Side-chain changes in a minibinder for an Snf7 family protein

The target was an Snf7 family protein from Thermoprotei, with this sequence: MSAIDKFGKKWSPQETESIVDKVKARISPPPPVRYRITMALFKIKVQKNRLEYTLNKLQERANSLFERVVDAQVKKDADRAALYASEVAEVRKVAKTILSSIFALERIGLRLETVRDVGDLVSAMGPVVGVVKEVKQNLMGIMPEVAFELGEVDEILQGTVTELGEFTGVEMNNIYVTDEARKVMEEASAIAEQRMKEQFPELPSGSVNLPAPPSANTNK

The starting design was a minibinder of 64 residues: MKEQIKKIVKNFSDDEALYVFIGFIEEMLKDPADSDEDYPEAVYDQIEDLIKEFKKELKKKRKQ

Folding the sequences together gives this model.
């Protein structure tokens, strides 16, 4: 009877630690580099999912606040309209950072899949490490729990880069990470900016004047 | 998440895929009380869904 069959039939939350230990004792692990890259990919996916959940909540909040701006404008309550508009602006700022982080993490996830599947491309790992560090830094004041987990990803990836360099005999000098990592972050920011226009309400430019209404006599 | 399950079943031998999948479960269970005390049941539900997906994908591969 294979360990796979035993694991599938014995899952329970209360017994997980015991089952895990017994199953692991019976099976061979994959090669360490492939395992670490696969775990880094999984951790990145988990954090990306957390960012997506938070982004959805921020979208709901931005929409709700925008409705309050409109309601305050209709009631000619300029003080409340300004208050709610300021909150919309803050929500949009946070949402843009999260959205940029999501796209950056997607980009390096694809790169990690290539390294896992093709192998010994130690030079391709440097830009990935640079992007993880930048996303971690950008999220520190917004989602510190995600930033902490990305710090663990950073450690896994740095250890993997070191092991790949020792295994291949190539000394890892961290000489080219900044340019490609910067490019990935710039691309992610540009995509995020475009998606913000599609997913979040835009603020009036500090004016309460509405544009001219669409033509009322437009033929259909 | 389900996409990750499909990839490990495809890219690893059956025993290696199980080892990796166990690693995923351990990661999902790490620090549940500190990360979100309102949603421990949601994590367990996610794990059950992933176990079902893993078993499904292994069945598809083994029926071949």
């Amino acid at each position: 009877m294979s360990a796979i069959d035993k694991f599938g039939k014995k899952w329970s939350p209360q017994e997980t630690e015991s089952i895990v230990d017994k199953v692991k004792a019976r099976i061979s692990p994959p090669p360490p580099v492939r395992y670490r890259i696969t775990m880094a990919l999984f951790k990145i996916k988990v954090q990306k999912n957390r960012l997506e959940y938070t982004l959805n909540k921020l979208q709901e909040r931005a929409n709700s606040l925008f409705e309050r701006v409109v309601d305050a404008q209709v009631k000619k309550d300029a003080d409340r309209a300004a208050l709610y508009a300021s909150e919309v602006a803050e929500v949009r700022k946070v949402a843009k950072t999260i959205l940029s982080s999501i796209f950056a993490l997607e980009r390096i996830g694809l790169r990690l899949e290539t390294v896992r599947d093709v192998g010994d491309l130690v030079s391709a790992m440097g830009p990935v490490v640079g992007v993880v560090k930048e996303v971690k830094q950008n999220l520190m004041g917004i989602m510190p729990e995600v930033a902490f987990e990305l710090g663990e990803v950073d450690e896994i990836l740095q250890g993997t880069v070191t092991e790949l360099g020792e295994f291949t005999g190539v000394e890892m000098n961290n000489i080219y990470v900044t340019d490609e990592a910067r490019k990935v972050m710039e691309e992610a920011s540009a995509i995020a900016e475009q998606r913000m226009k599609e997913q979040f309400p835009e603020l009036p430019s500090g004016s309460v004047n509405l544009p001219a209404p669409p033509s009322a006599n437009t033929n259909k | 998440m389900k996409e990750q399950i499909k990839k490990i079943v495809k890219n690893f031998s059956d025993d290696e895929a199980l080892y990796v999948f166990i690693g995923f479960i351990e990661e999902m269970l790490k620090d549940p009380a500190d990360s979100d005390e309102d949603y421990p049941e949601a994590v367990y539900d996610q794990i059950e869904d992933l176990i079902k997906e893993f078993k499904k994908e292994l069945k598809k591969k083994r029926k071949q």

All structures and effects on binding described here were computed, and none was measured.

The site lay mainly on helices in the target's N-terminal region and a proline-rich loop between them. From the binder's second helix, Y19 lay among target K24, I27, P29, P30 and Y35, while F24 rested on target T38, M39 and F42. The binder's first helix reached target R34 and E113, and its third met target F7, W11 and P13. Each round altered the best design so far, the incumbent, and was judged against it.

Round 1 combined N11W, Y44L and K55Y and gave a large predicted loss of binding. Binder N11 had formed a backbone hydrogen bond with target R34, Y44 had rested on target P13, and K55 had hydrogen-bonded to the backbone of target G8. The variant could not be placed reliably on the target, so the cause stayed unknown, and the starting design was kept.

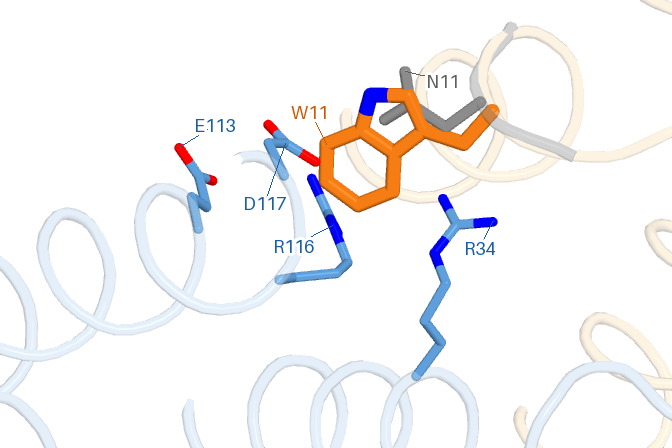
N11W near target R34, E113, R116 and D117, with the variant overlaid on the earlier pose and the old side chain gray, the new one orange and target residues blue. In every panel, a dashed line is a polar contact in that particular model; the discussion ignores those that don't recur across predictions.

In round 2, D15T, Y19L and I51L were predicted to weaken binding greatly and were discarded. Binder D15 had touched target I27, Y19 had spanned the target's proline-rich loop, and I51 had met target F7 and W11. No dependable pose emerged. Leucine lacks the flat ring that suits packing against proline, although any of the three changes could have been responsible.

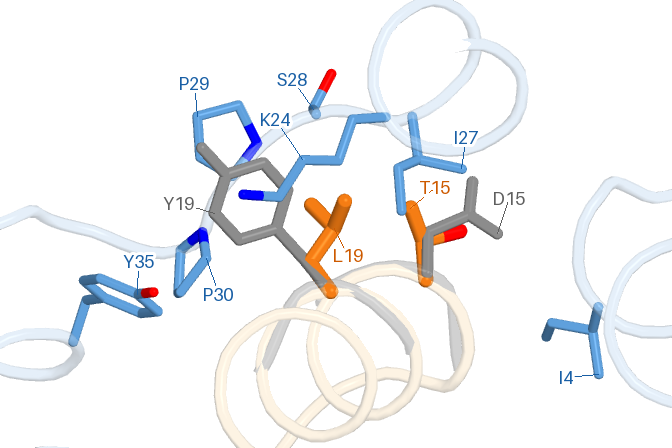
Y19L and D15T, overlaid on the earlier pose, with target I4, K24, I27, S28, P29, P30 and Y35.

Round 3 introduced S13T and P40A, which were predicted to strengthen binding and became part of the incumbent. Neither position made a lasting target contact before or after, so the effect was presumably indirect, perhaps through the shape of the binder's loop at 13 or its third helix at 40. Elsewhere, binder Q4 gained packing on target L41 and K45 and a hydrogen bond to target E113. Binder K7, F12 and L18 lost contact with target E113, T38 and A3, respectively.

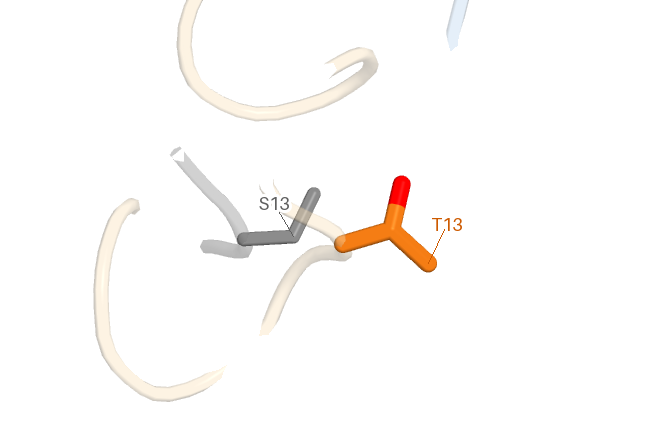
S13T, with no target residue near enough to be drawn.

Round 4 tried I8W and N11Q in the first helix, and the predicted loss was large. Binder I8 had only grazed target T38, and N11 had made its backbone hydrogen bond with target R34. The larger side chains may have been hard to accommodate, but the variant's placement was too uncertain to tell. Neither was kept.

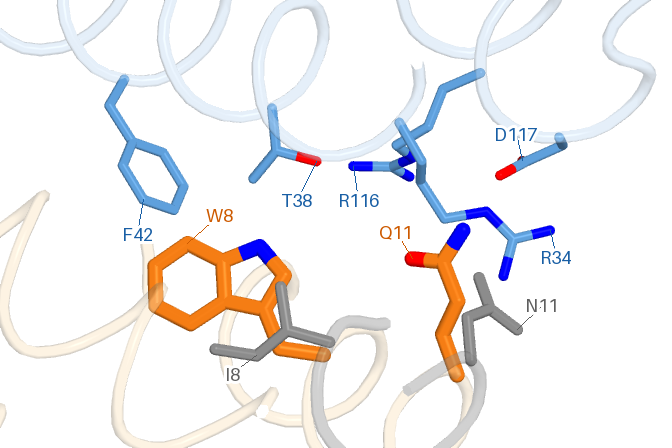
N11Q and I8W with target R34, T38, F42, R116 and D117.

In round 5, K7L and E26D left predicted binding about the same, and the incumbent stood. Binder K7 had formed a salt bridge with target D117, and E26 another with target K24. Neither replacement kept a steady contact, and binder Q4 lost a hydrogen bond to target R116. The bridges therefore seemed dispensable, perhaps because each came with a like charge nearby, target R116 beside binder K7 and target D21 beside binder E26.

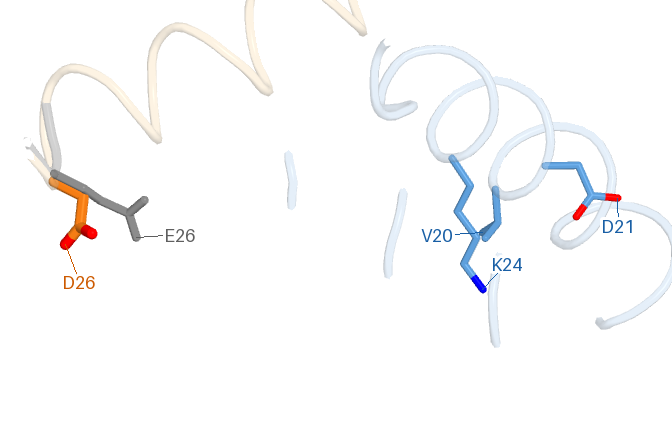
E26D with target V20, D21 and K24.

Round 6 placed L18K, F21K and G23A in the second helix, a set predicted to weaken binding sharply and so rejected. Binder L18 had leaned on target I27, F21 had no steady target partner, and G23 had brushed target Y35 and M39. There was no trustworthy new pose. Charges in place of hydrophobic groups might have disturbed the fold or interface, or the added methyl might have lacked room.

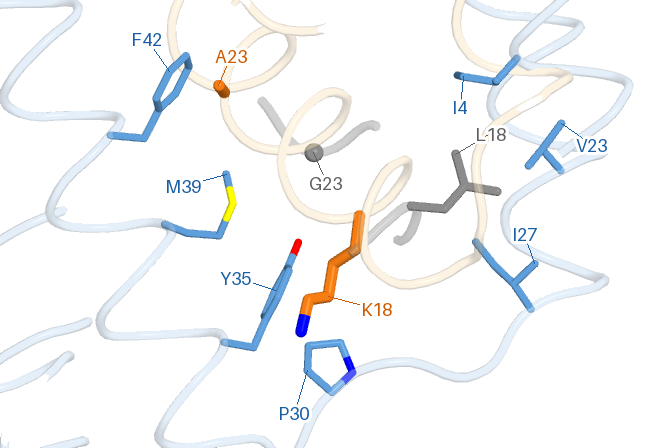
L18K and G23A, overlaid on the earlier pose, with target I4, V23, I27, P30, Y35, M39 and F42.

Round 7 paired Y19N with E26Q and produced a large predicted loss, leaving the incumbent in place. Where binder Y19 had covered the target loop and its flanks, N19 only skimmed target S28 and Y35. Binder Q26 lost the bridge to target K24. A small polar amide would be a poor substitute for a ring on this largely nonpolar patch, though Y19N was not tested alone.

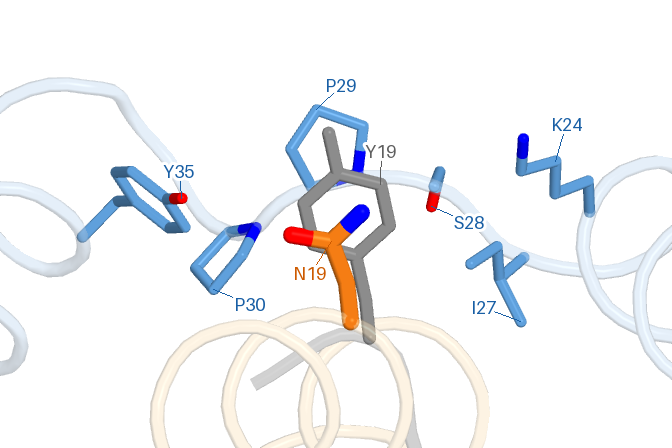
Y19N with target K24, I27, S28, P29, P30 and Y35.

In round 8, I22R and F24M were predicted to weaken binding greatly and were dropped. Binder I22 had packed against target V20, V23 and K24, whereas R22 merely brought a positive charge close to that lysine. Binder M24 kept target F42 but lost T38 and M39. Both repulsion and reduced hydrophobic packing were plausible causes.

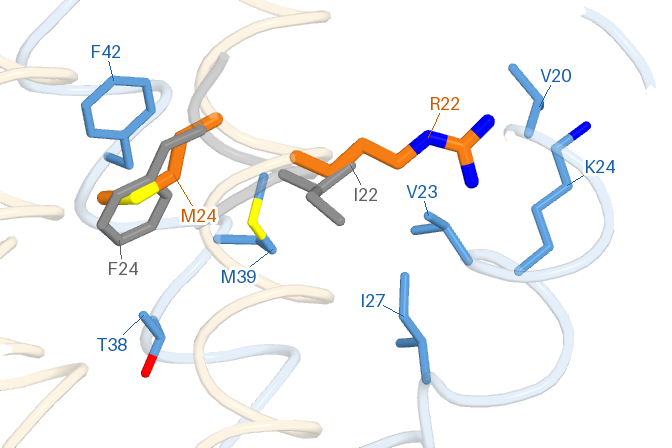
F24M and I22R with target V20, V23, K24, I27, T38, M39 and F42.

Round 9 brought together D15E, Y19N and E26Y, for a large predicted loss. Binder E15 and Y26 held none of their predecessors' contacts, and N19 scarcely reached target Y35. The binder shifted, bringing its Q4 and I8 onto target F42 while its F12 left target P30. This was consistent with a loosened hold on the target loop, and the variant was set aside.

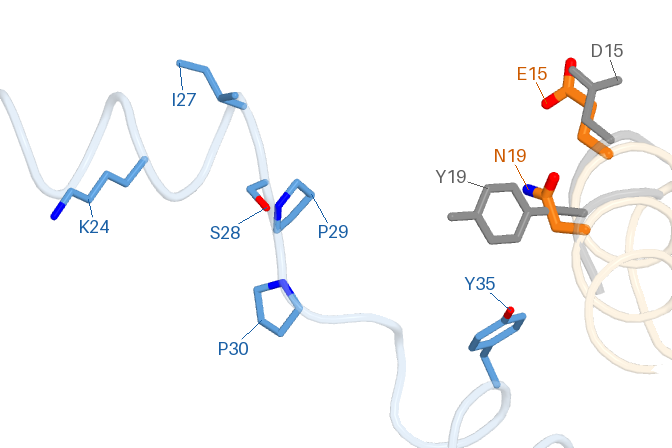
Y19N and D15E with target K24, I27, S28, P29, P30 and Y35.

Round 10 altered the third helix with I47Y and K55R, which were predicted to weaken binding severely and were not retained. Binder I47 had rested on target W11 and K55 had grazed target D5, but neither replacement found a steady partner. Binder D31 also lost contacts with target V46 and R50, suggesting that the bulkier residues disturbed the fit beyond their own helix.

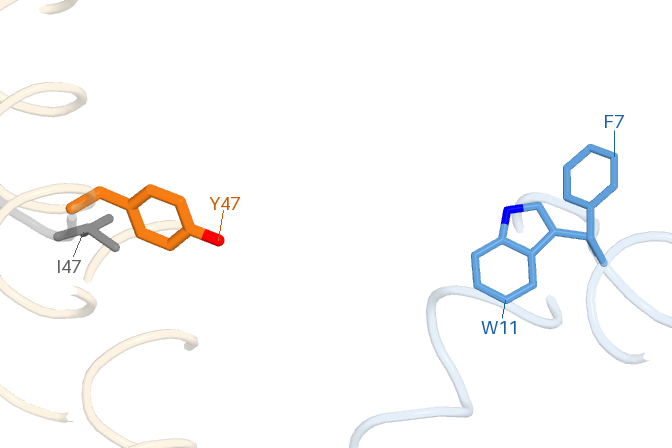
I47Y with target F7 and W11.

In round 11, Y19W, F24L and M28Y gave a predicted loss, though a milder one, and the incumbent stayed. Binder W19 kept all the tyrosine's partners, while L24 retained only target F42. Binder Y28 exchanged target F42 for V46 and a hydrogen bond to target N49. Another aromatic ring could apparently cover the loop, but the new contacts may not have repaid the packing lost around target T38, M39 and F42.

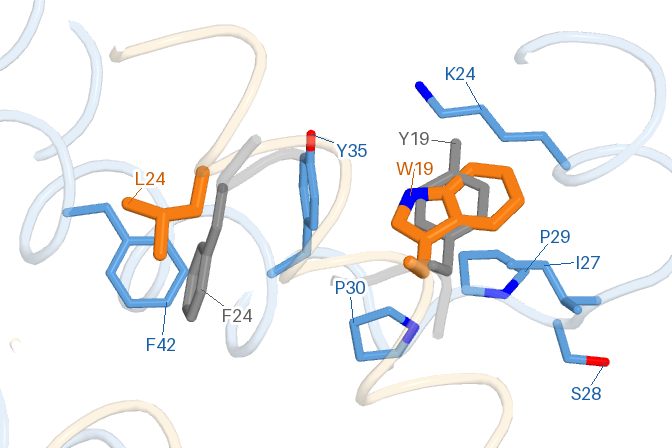
Y19W and F24L with target K24, I27, S28, P29, P30, Y35 and F42.

Round 12 made the changes D31E, A33K and D34N, yielding a predicted gain and a new incumbent. In the second helix, binder E31 kept the packing on target V46 and the salt bridge with target R50, and traded a backbone hydrogen bond with that arginine for a hydrogen bond to target Q47. In the following loop, both old residues had brushed target R50; binder K33 now had no steady contact, and N34 lightly touched target E145. Glutamate's longer reach may have helped, as may a less negative loop near an acidic target residue, but these effects were not separated.

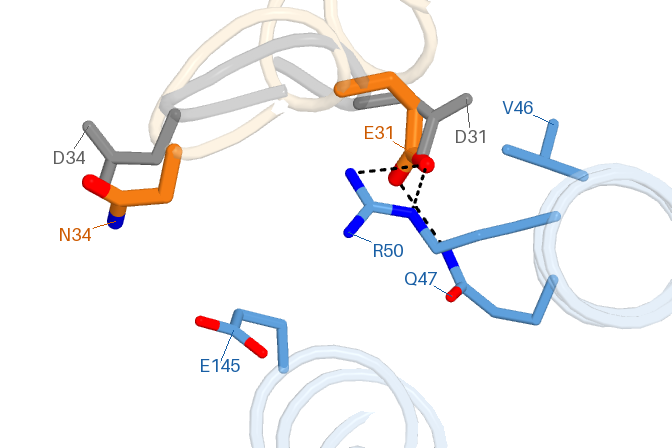
D31E and D34N with target V46, Q47, R50 and E145.

Round 13 tested M1P, E16D and E27Q, which were predicted to weaken binding greatly and went no further. Binder M1 had lain on target F42 and V46, and E16 had packed on target P30 while sharing a main-chain hydrogen bond with target S28. Binder E27 had formed a salt bridge with target K43, which neutral glutamine cannot do. Without a reliable pose, the loss could not be traced to any of these.

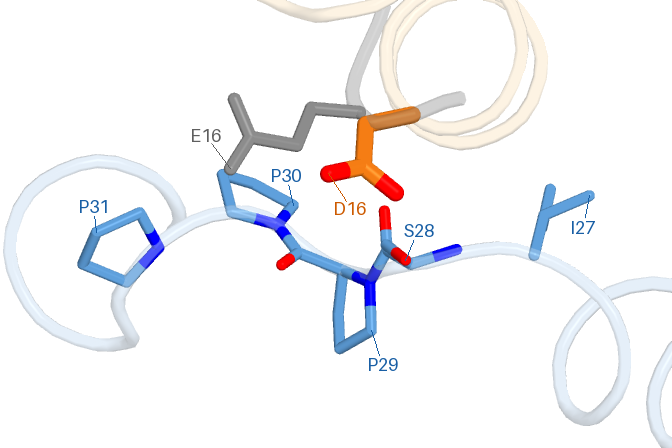
E16D, overlaid on the earlier pose, with target I27, S28, P29, P30 and P31.

In round 14, F12Y, I22A and F24Y led to a large predicted loss and were not adopted. In the binder's first connecting loop, Y12 added a hydrogen bond to target T38. Binder A22 touched target V20 and V23 instead of K24, and binder Y24 kept target F42 but lost T38 and M39. As in rounds 8 and 11, replacing binder F24 narrowed its packing, although its share of the loss was unknown.

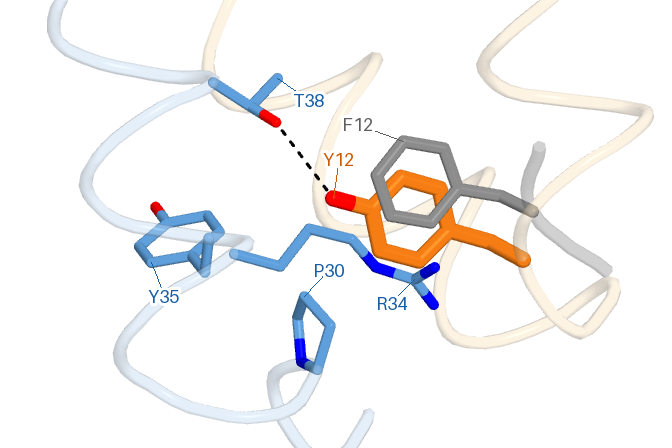
F12Y with target P30, R34, Y35 and T38.

Round 15 combined E16D and M28F and was predicted to weaken binding sharply, so the incumbent remained. The shorter binder D16 still touched target P30 but lost the main-chain bond to target S28. Binder F28 met target V46 instead of F42, and binder M1 also left target F42. Aspartate's poorer fit to a helix or the rigid ring replacing a flexible methionine could have unsettled the interface.

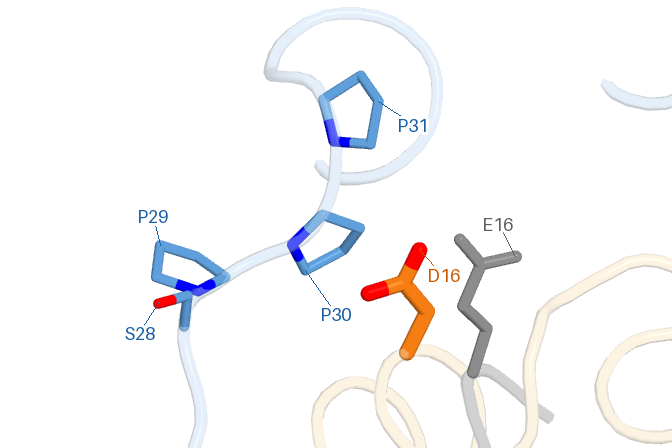
E16D with target S28, P29, P30 and P31.

The best design overall came from round 12 and carried S13T, P40A, D31E, A33K and D34N, a large predicted gain over the start. Its sequence was: MKEQIKKIVKNFTDDEALYVFIGFIEEMLKEPKNSDEDYAEAVYDQIEDLIKEFKKELKKKRKQ

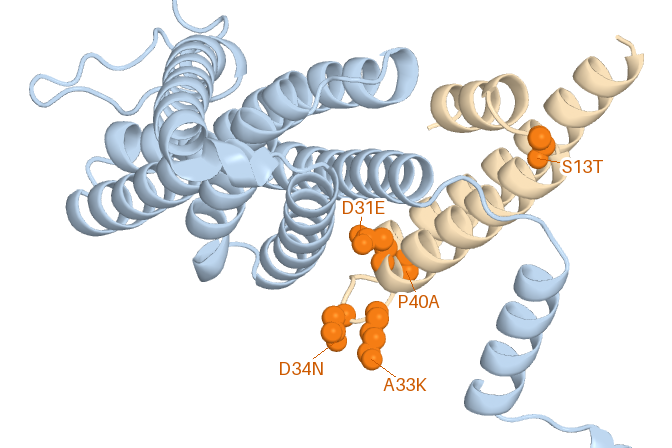
The final complex, with the target pale blue, the binder pale orange and side chains that differ from the start as orange spheres.

The predictions favored a binder whose second helix covered two nonpolar patches. An aromatic ring at binder position 19 spanned the target's proline-rich loop, supported by binder F12, E16 and V20. Phenylalanine at binder position 24 was the only residue tried there that reached target T38, M39 and F42 together, with binder M28 beside it. Farther along, the favored design had binder E27 against target K43, binder E31 against target Q47 and R50, and a less acidic loop following, with binder T13 and A40 out of direct contact. The salt bridges from binder positions 7 and 26 appeared optional.

Because changes always came in groups, the cautions were inferences. The predictions disfavored binders with a nonaromatic residue at 19, a substitute for F24, aspartate at 16, positive charges at hydrophobic positions 18, 21 and 22, or bulky rings at 8, 28 and 47.